Mutations in a nanobody modelled against ArsD

A phenylalanine on a strand near the C-terminus sits at the centre of this site on ArsD, the arsenical resistance operon trans-acting repressor from Bacillota. With residues from nearby helices it forms a hydrophobic patch bordered by acidic side chains. The structures and all effects on binding described here come from a predictive model's assessment of the interface, and none is measured.

Target sequence: MKKLELFEPAMCCSTGVCGPSVDEELLMVTSVFETFEGLDSVDASRHNLTSDPDAFVNQPTILKLLQEKGNDILPVTLLDGEIVKEGSYPTLEEFGKYGDVHFVTQSASNSGGCCGGNSGNEGCC

Starting nanobody sequence: QLQLVESGGGLVQAGGSMRLSCAASRNVHFGYEGWHRQAPGKQRELVAKIGGDLLMYADSVKGRFTISRDNTKNTVYLQMNSLKVEDTAVYYCAAYDEEVGTTYWGQGTQVTVSS

Here is the predicted structure of the unmutated complex.
Amino acid sequence: MKKLELFEPAMCCSTGVCGPSVDEELLMVTSVFETFEGLDSVDASRHNLTSDPDAFVNQPTILKLLQEKGNDILPVTLLDGEIVKEGSYPTLEEFGKYGDVHFVTQSASNSGGCCGGNSGNEGCC
Amino acid sequence: QLQLVESGGGLVQAGGSMRLSCAASRNVHFGYEGWHRQAPGKQRELVAKIGGDLLMYADSVKGRFTISRDNTKNTVYLQMNSLKVEDTAVYYCAAYDEEVGTTYWGQGTQVTVSS
């Protein structure tokens, strides 16, 4: 069983849905961690500075990294205590490698930006 | 009271295809649904899982198996192609009910792949 730890910057909402806006990357991360639940190959946890500051203090690798490089290095991902990603979230492919699984997203019929201007003549939605 | 009913298992020759179905007895909003399998003498292992727009496959079945859901029938499917003798197992469907916080399991259906 691998131990996957994701350390995130301070935020009030980690799900990717904060009021009327949607953060697609955080939605992906949320979905990945929900999918890892009940999987025997990986024990996955998320920690952010707002809700779980003690996790940062109690992980020496993270504490040292923050002392050296500051909070701007977050997010940081550890796999079995070793840094495998820093400065950004892992991609879906990278998460699959960590959990020994293969992720696929279902194809969307559109991109979310194509319907930004609908004045009654030309809708793409 | 919720029941998951599996169907579609049986005997198939290596290289063949088979589709498993798992129908829920009630219209329930599951957080995720999936298929697991247990070969003789082995622990039950994940085969495929579907939750929202994210699909997950064990590496051993990647490219050969496809999970899908028909929301109008409350049914989850596992399409199995290019079957190998190693795929022989009892296949169980599972569904996680977020409201109750528990996982429901089907009774299992035997899939036997002969060479």

Residues are numbered sequentially along each chain, without an antibody scheme. At the start, binder CDR2 runs alongside the target strand, with Asp53, Leu55 and Tyr57 making backbone hydrogen bonds to target Gln106, Val104 and His102, respectively. Between them, binder Leu54 and Met56 rest against the central phenylalanine, Phe103. Each step is made on, and compared with, the best variant so far, called the working design.

Step 1, p.Leu54His, replaces the CDR2 leucine that touches target Ser31, Val32, Leu92 and Phe103. The variant ranks worse. It cannot be placed reliably on the target, so its contacts are unknown, but a polar ring probably suits this largely nonpolar pocket poorly.

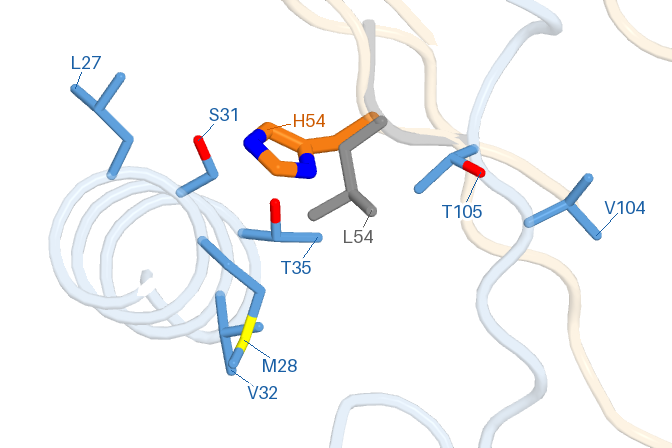
The p.Leu54His variant is laid onto the earlier pose near target Ser31, Val32 and Thr35, with the old side chain gray, the new one orange and target residues blue. Throughout, dashed lines are the polar contacts of just the one model drawn; the discussion ignores those that don't recur across predictions.

In step 2, p.Tyr57Arg changes the CDR2 tyrosine that pairs with the backbone of target His102 and leans on Val104. The predicted effect is negative. No dependable binding geometry emerges, which leaves the cause open.

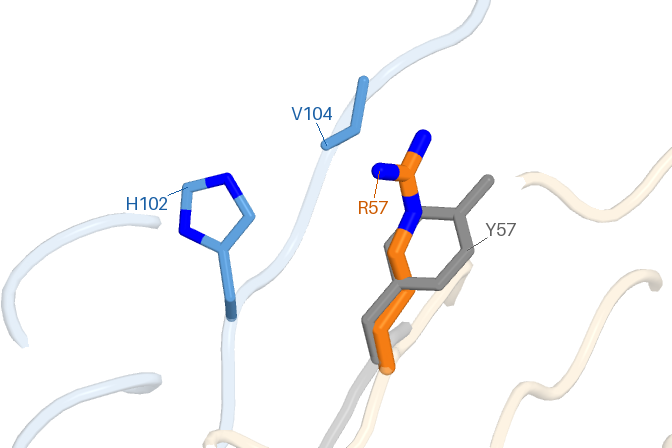
The p.Tyr57Arg variant is overlaid on the earlier pose beside target His102 and Val104.

Step 3, p.Leu54Ser, puts a small hydroxyl side chain where leucine meets target Ser31, Val32, Leu92 and Phe103. This ranks worse, and the binder's placement is uncertain. Serine presumably offers too little nonpolar surface to fill the pocket.

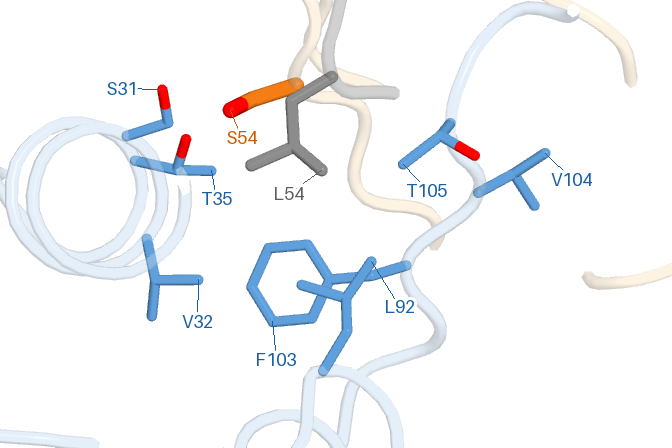
The p.Leu54Ser variant is superimposed on the earlier pose among target Val32, Leu92 and Phe103.

Step 4 is p.Gly31Lys, at a CDR1 glycine with no consistent target contact. The predicted effect is positive, and the mutation enters the working design. Binder Lys31 forms a salt bridge with target Glu37, suggesting that a long, positive side chain complements the acidic border. Elsewhere, binder Met56 gains contact with target Phe36, while binder Asp59 comes near the like-charged target Asp100.

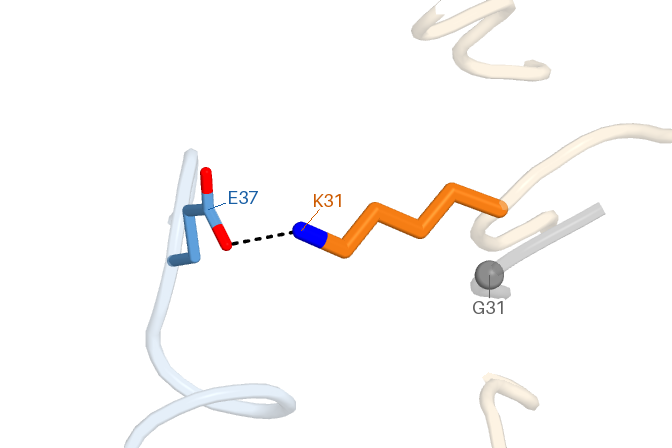
The p.Gly31Lys mutation is shown with target Glu37.

In step 5, p.Glu99Asp shortens a CDR3 side chain that has no regular partner on the target. The ranking is essentially unchanged, and Glu99 stays. Aspartate keeps the charge and also makes no lasting contact, so the interface probably sees little difference.

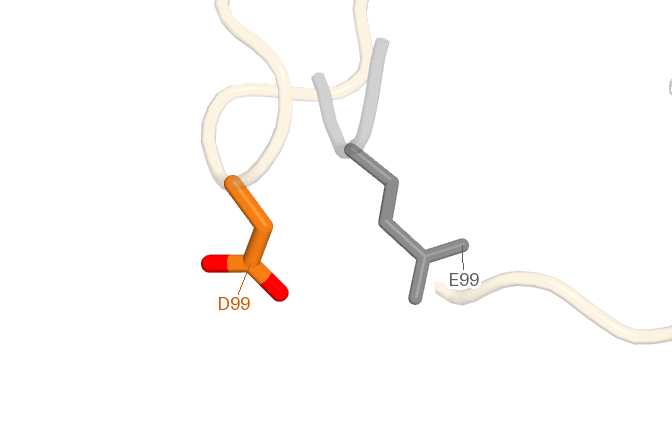
The p.Glu99Asp mutation has no target residue near enough to be drawn.

Step 6, p.Tyr57Thr, removes a ring that now lies against both His102 and Val104 of the target. The variant ranks worse. Threonine keeps the backbone bond to His102 but gives up the ring's packing, which may help steady this version of the interface. Also lost are the contacts of binder Lys31 with target Glu37, binder Gly52 with target Gln106, and binder Met56 with target Phe36.

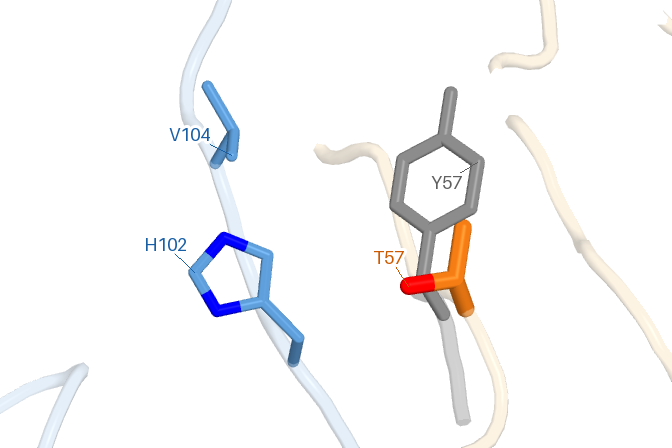
The p.Tyr57Thr mutation appears beside target His102 and Val104.

With p.Tyr57Met, step 7 exchanges the same ring over target His102 and Val104 for a flexible, nonpolar chain. The predicted effect is negative. The backbone bond to His102 survives, but the packing disappears, as does the hydrogen bond from binder Gly52 to target Gln106. Hydrophobicity alone apparently does not reproduce the fit of the flat ring.

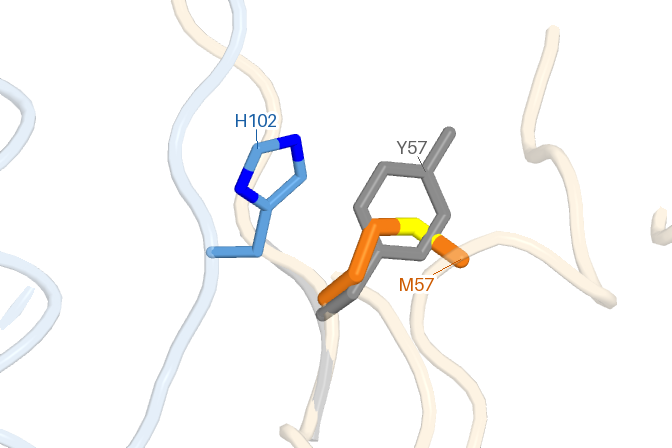
The p.Tyr57Met mutation is shown near target His102, with the old binder laid onto the new pose.

Step 8, p.Tyr57Glu, introduces an acid in place of the tyrosine covering target His102 and Val104. It ranks far worse, and the model settles on no trustworthy arrangement. Beyond the loss of the ring, an added negative charge may be unfavorable at an already acidic site.

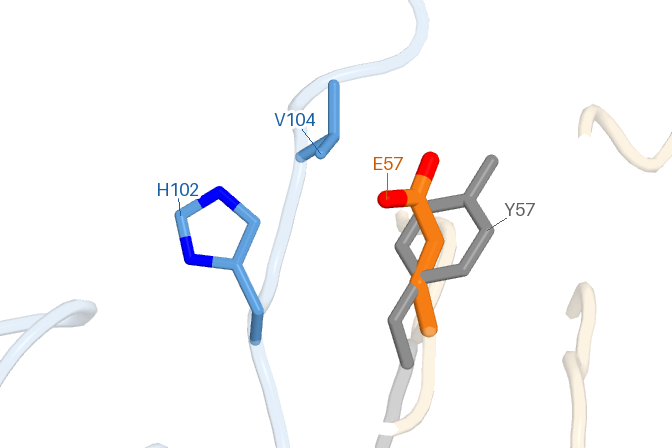
Target His102 and Val104 are drawn with p.Tyr57Glu.

Step 9 combines p.Met56Trp and p.Tyr57His in CDR2. The methionine contacts target Thr35, Phe36, Leu39, Val101 and Phe103, and the tyrosine contacts target His102 and Val104. The predicted effect is strongly negative, with a complex too uncertain to interpret. Tryptophan may be too bulky for the methionine's pocket, but the two mutations cannot be judged separately.

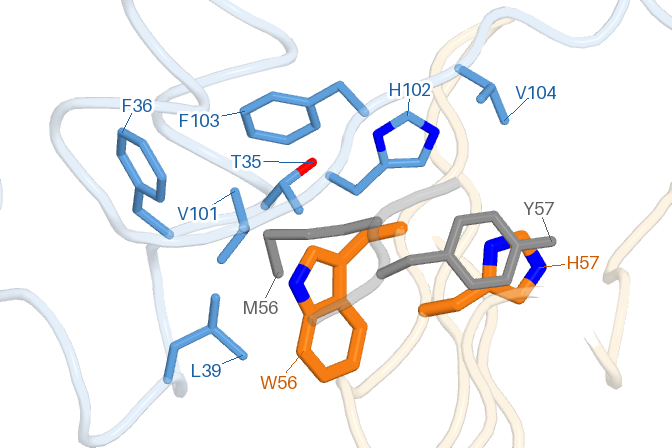
The p.Met56Trp and p.Tyr57His mutations are shown among target Thr35, Leu39, His102, Phe103 and Val104.

In step 10, p.Leu54Thr alters the leucine now surrounded by target Ser31, Val32, Leu92, Phe103 and Thr105. The variant ranks far worse. Its position on the target is unresolved, though a shorter, partly polar side chain would plausibly leave the pocket underfilled.

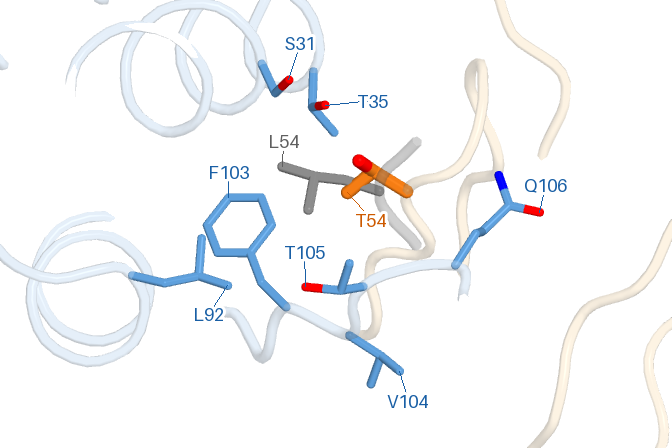
The p.Leu54Thr variant is laid onto the earlier pose near target Ser31, Leu92 and Phe103.

Step 11 pairs p.Asp53Asn with p.Ala58Arg, both in CDR2. The aspartate hydrogen bonds to target Ser31 and the backbone of Gln106, while the alanine only grazes target Asp100. The pair ranks better, and both mutations are carried forward. Binder Asn53 keeps the backbone bond and rests against Gln106, and binder Arg58 forms a salt bridge with target Asp40. Removing a negative charge and adding a positive one probably suits the acidic surface, although neither mutation can be credited alone. Binder Lys31 also switches from target Glu37 to Glu34, and binder Glu45 approaches the like-charged target Asp40. The contacts of binder Gly52 with target Gln106 and binder Met56 with target Phe36 drop away.

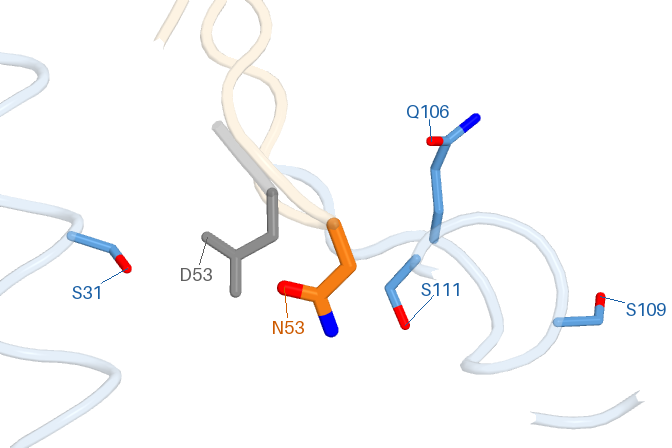
The p.Asp53Asn mutation is shown with target Ser31 and Gln106.

Step 12, p.Gly51His, adds a side chain at a CDR2 position that has no stable contact with the target. The predicted effect is positive, and His51 joins the working design. It lies against target Ser31 and Thr35 and hydrogen bonds to Glu34, whose backbone also gains a bond from binder Lys49. The ring seems to occupy unused space beside the helix while satisfying a polar neighbor.

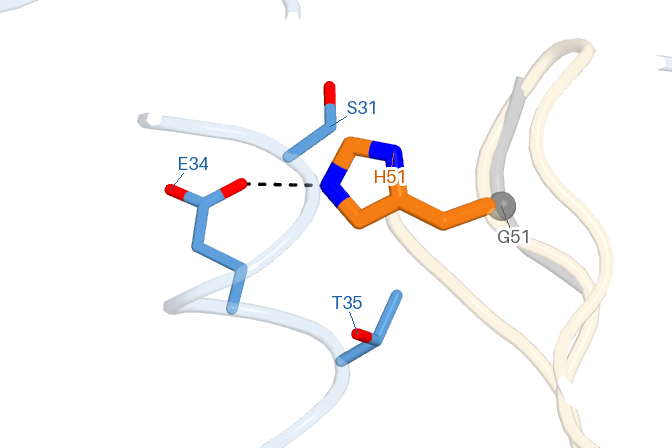
The p.Gly51His mutation appears alongside target Ser31, Glu34 and Thr35.

Step 13 applies p.Leu54Thr to this updated design, where the leucine touches target Ser31, Val32, Thr35, Leu92 and Phe103. The result ranks far worse. Threonine reaches only Leu92 and Phe103. Binder Tyr32 loses its hydrogen bond to target Glu37, and binder Lys49 loses those to the backbone of target Thr35 and Glu37. Leucine therefore appears to span the gap between strand and helix, a role the added polar contacts do not replace.

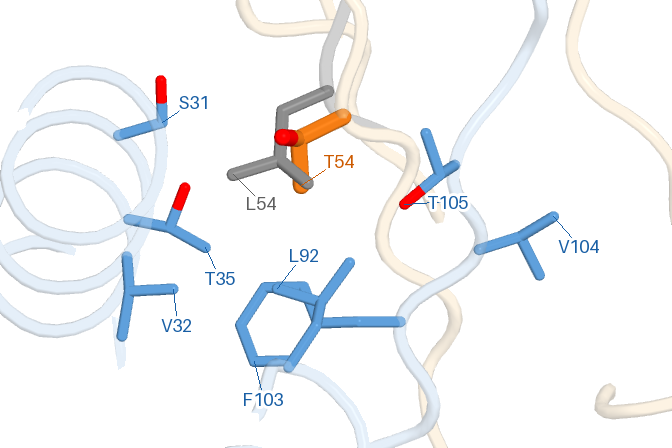
Target Ser31, Val32, Thr35, Leu92 and Phe103 are drawn around p.Leu54Thr.

In step 14, p.Met56Leu replaces the methionine lying among target Thr35, Leu39, Val101, Phe103 and, once more, Phe36. The predicted effect is negative. Leucine retains Thr35, Val101 and Phe103 but misses Phe36 and Leu39, likely because its branched chain lacks methionine's reach and flexibility. Binder His51 shifts its packing from target Ser31 to Glu34, and binder Lys49 loses its bond to the Glu34 backbone.

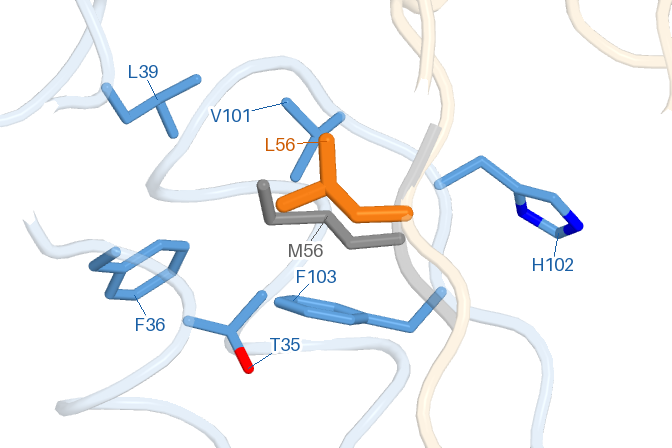
The p.Met56Leu mutation is shown among target Thr35, Phe36, Leu39, Val101 and Phe103.

Step 15 makes p.Asn53Leu and p.Leu54Val together. The asparagine engages target Gln106, and the original leucine sits among target Ser31, Val32, Thr35, Leu92 and Phe103. This variant ranks worse. Binder Leu53 keeps the Gln106 contacts and adds target Ala108, but Val54 no longer reaches target Val32 or Thr35. The binder shifts, gaining a hydrogen bond from His51 to target Ser31 and losing those from Tyr32 to target Glu37 and Lys49 to target Thr35. A penalty for shortening residue 54 would agree with the other variants there, though this step does not isolate it.

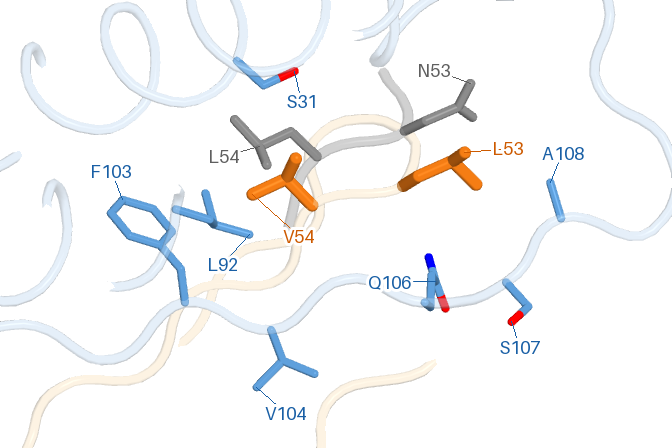
The p.Asn53Leu and p.Leu54Val mutations appear with target Ser31, Leu92, Phe103, Gln106 and Ala108.

Step 16, p.Leu55Asp, changes a CDR2 leucine that pairs with the backbone of target Val104 and lies across Val104 and Gln106. The predicted effect is negative. Aspartate preserves the backbone pairing and the Gln106 contact, even adding a hydrogen bond there, but no longer covers Val104. The new bond probably does not repay the lost nonpolar contact and the extra negative charge.

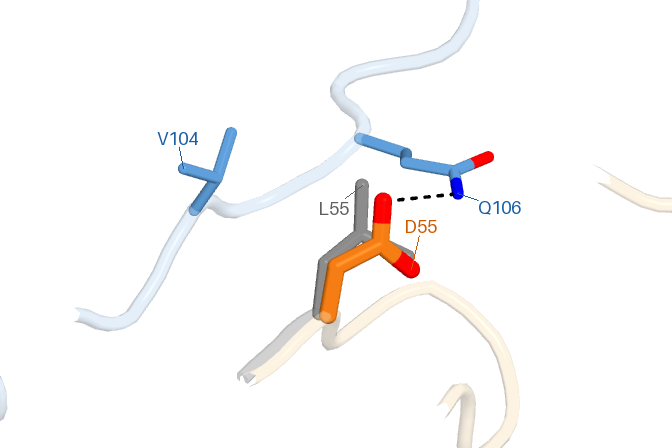
The p.Leu55Asp mutation is shown beside target Val104 and Gln106.

In step 17, p.Tyr57Thr is made in the current working design, where the tyrosine bonds to the backbone of target His102 and its ring touches only Val104. The variant ranks about the same, and Tyr57 is retained. Threonine keeps the backbone bond without the Val104 contact, and binder Met56 loses touch with target Thr35 and Leu39. These contacts do not explain the contrast with step 6, but the mutations adopted since then may make the ring less important.

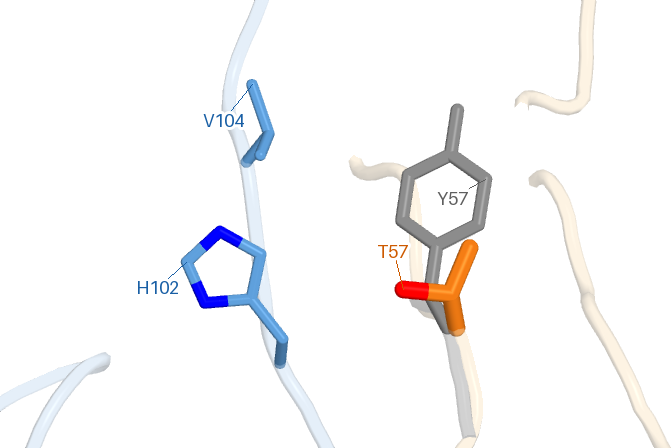
Target His102 and Val104 are drawn with p.Tyr57Thr.

The best design overall is that of step 12, carrying p.Gly31Lys, p.Gly51His, p.Asp53Asn and p.Ala58Arg. It ranks far better than the start, and its interface is predicted with confidence.

Final nanobody sequence: QLQLVESGGGLVQAGGSMRLSCAASRNVHFKYEGWHRQAPGKQRELVAKIHGNLLMYRDSVKGRFTISRDNTKNTVYLQMNSLKVEDTAVYYCAAYDEEVGTTYWGQGTQVTVSS

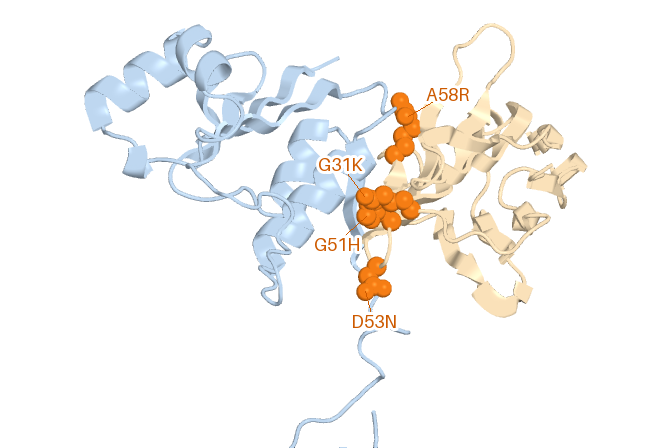
The whole final complex is shown with the target pale blue, the binder pale orange and the side chains that differ from the start as orange spheres.

Against this target, the predictions favor a CDR2 whose backbone at positions 53, 55 and 57 pairs with target Gln106, Val104 and His102, holding hydrophobic side chains against Phe103. Binder position 54 does best with leucine, which reaches from Phe103 and Leu92 to the helix at Val32, and position 56 with a long, flexible methionine extending to target Phe36 and Leu39. Leucine at 55 covers target Val104. Tyrosine is the most dependable choice at 57, although threonine is tolerated in the best design.

Around this core, the predictions favor positive or neutral polar side chains on the binder: Lys31 near target Glu34 or Glu37, Lys49 bonding to the target backbone at the end of the helix, His51 against that helix, and Asn53 together with an Arg58 that reaches target Asp40. They disfavor short or polar residues at 54, leucine at 56, the combination of Trp56 and His57, and acidic side chains at 55 or 57.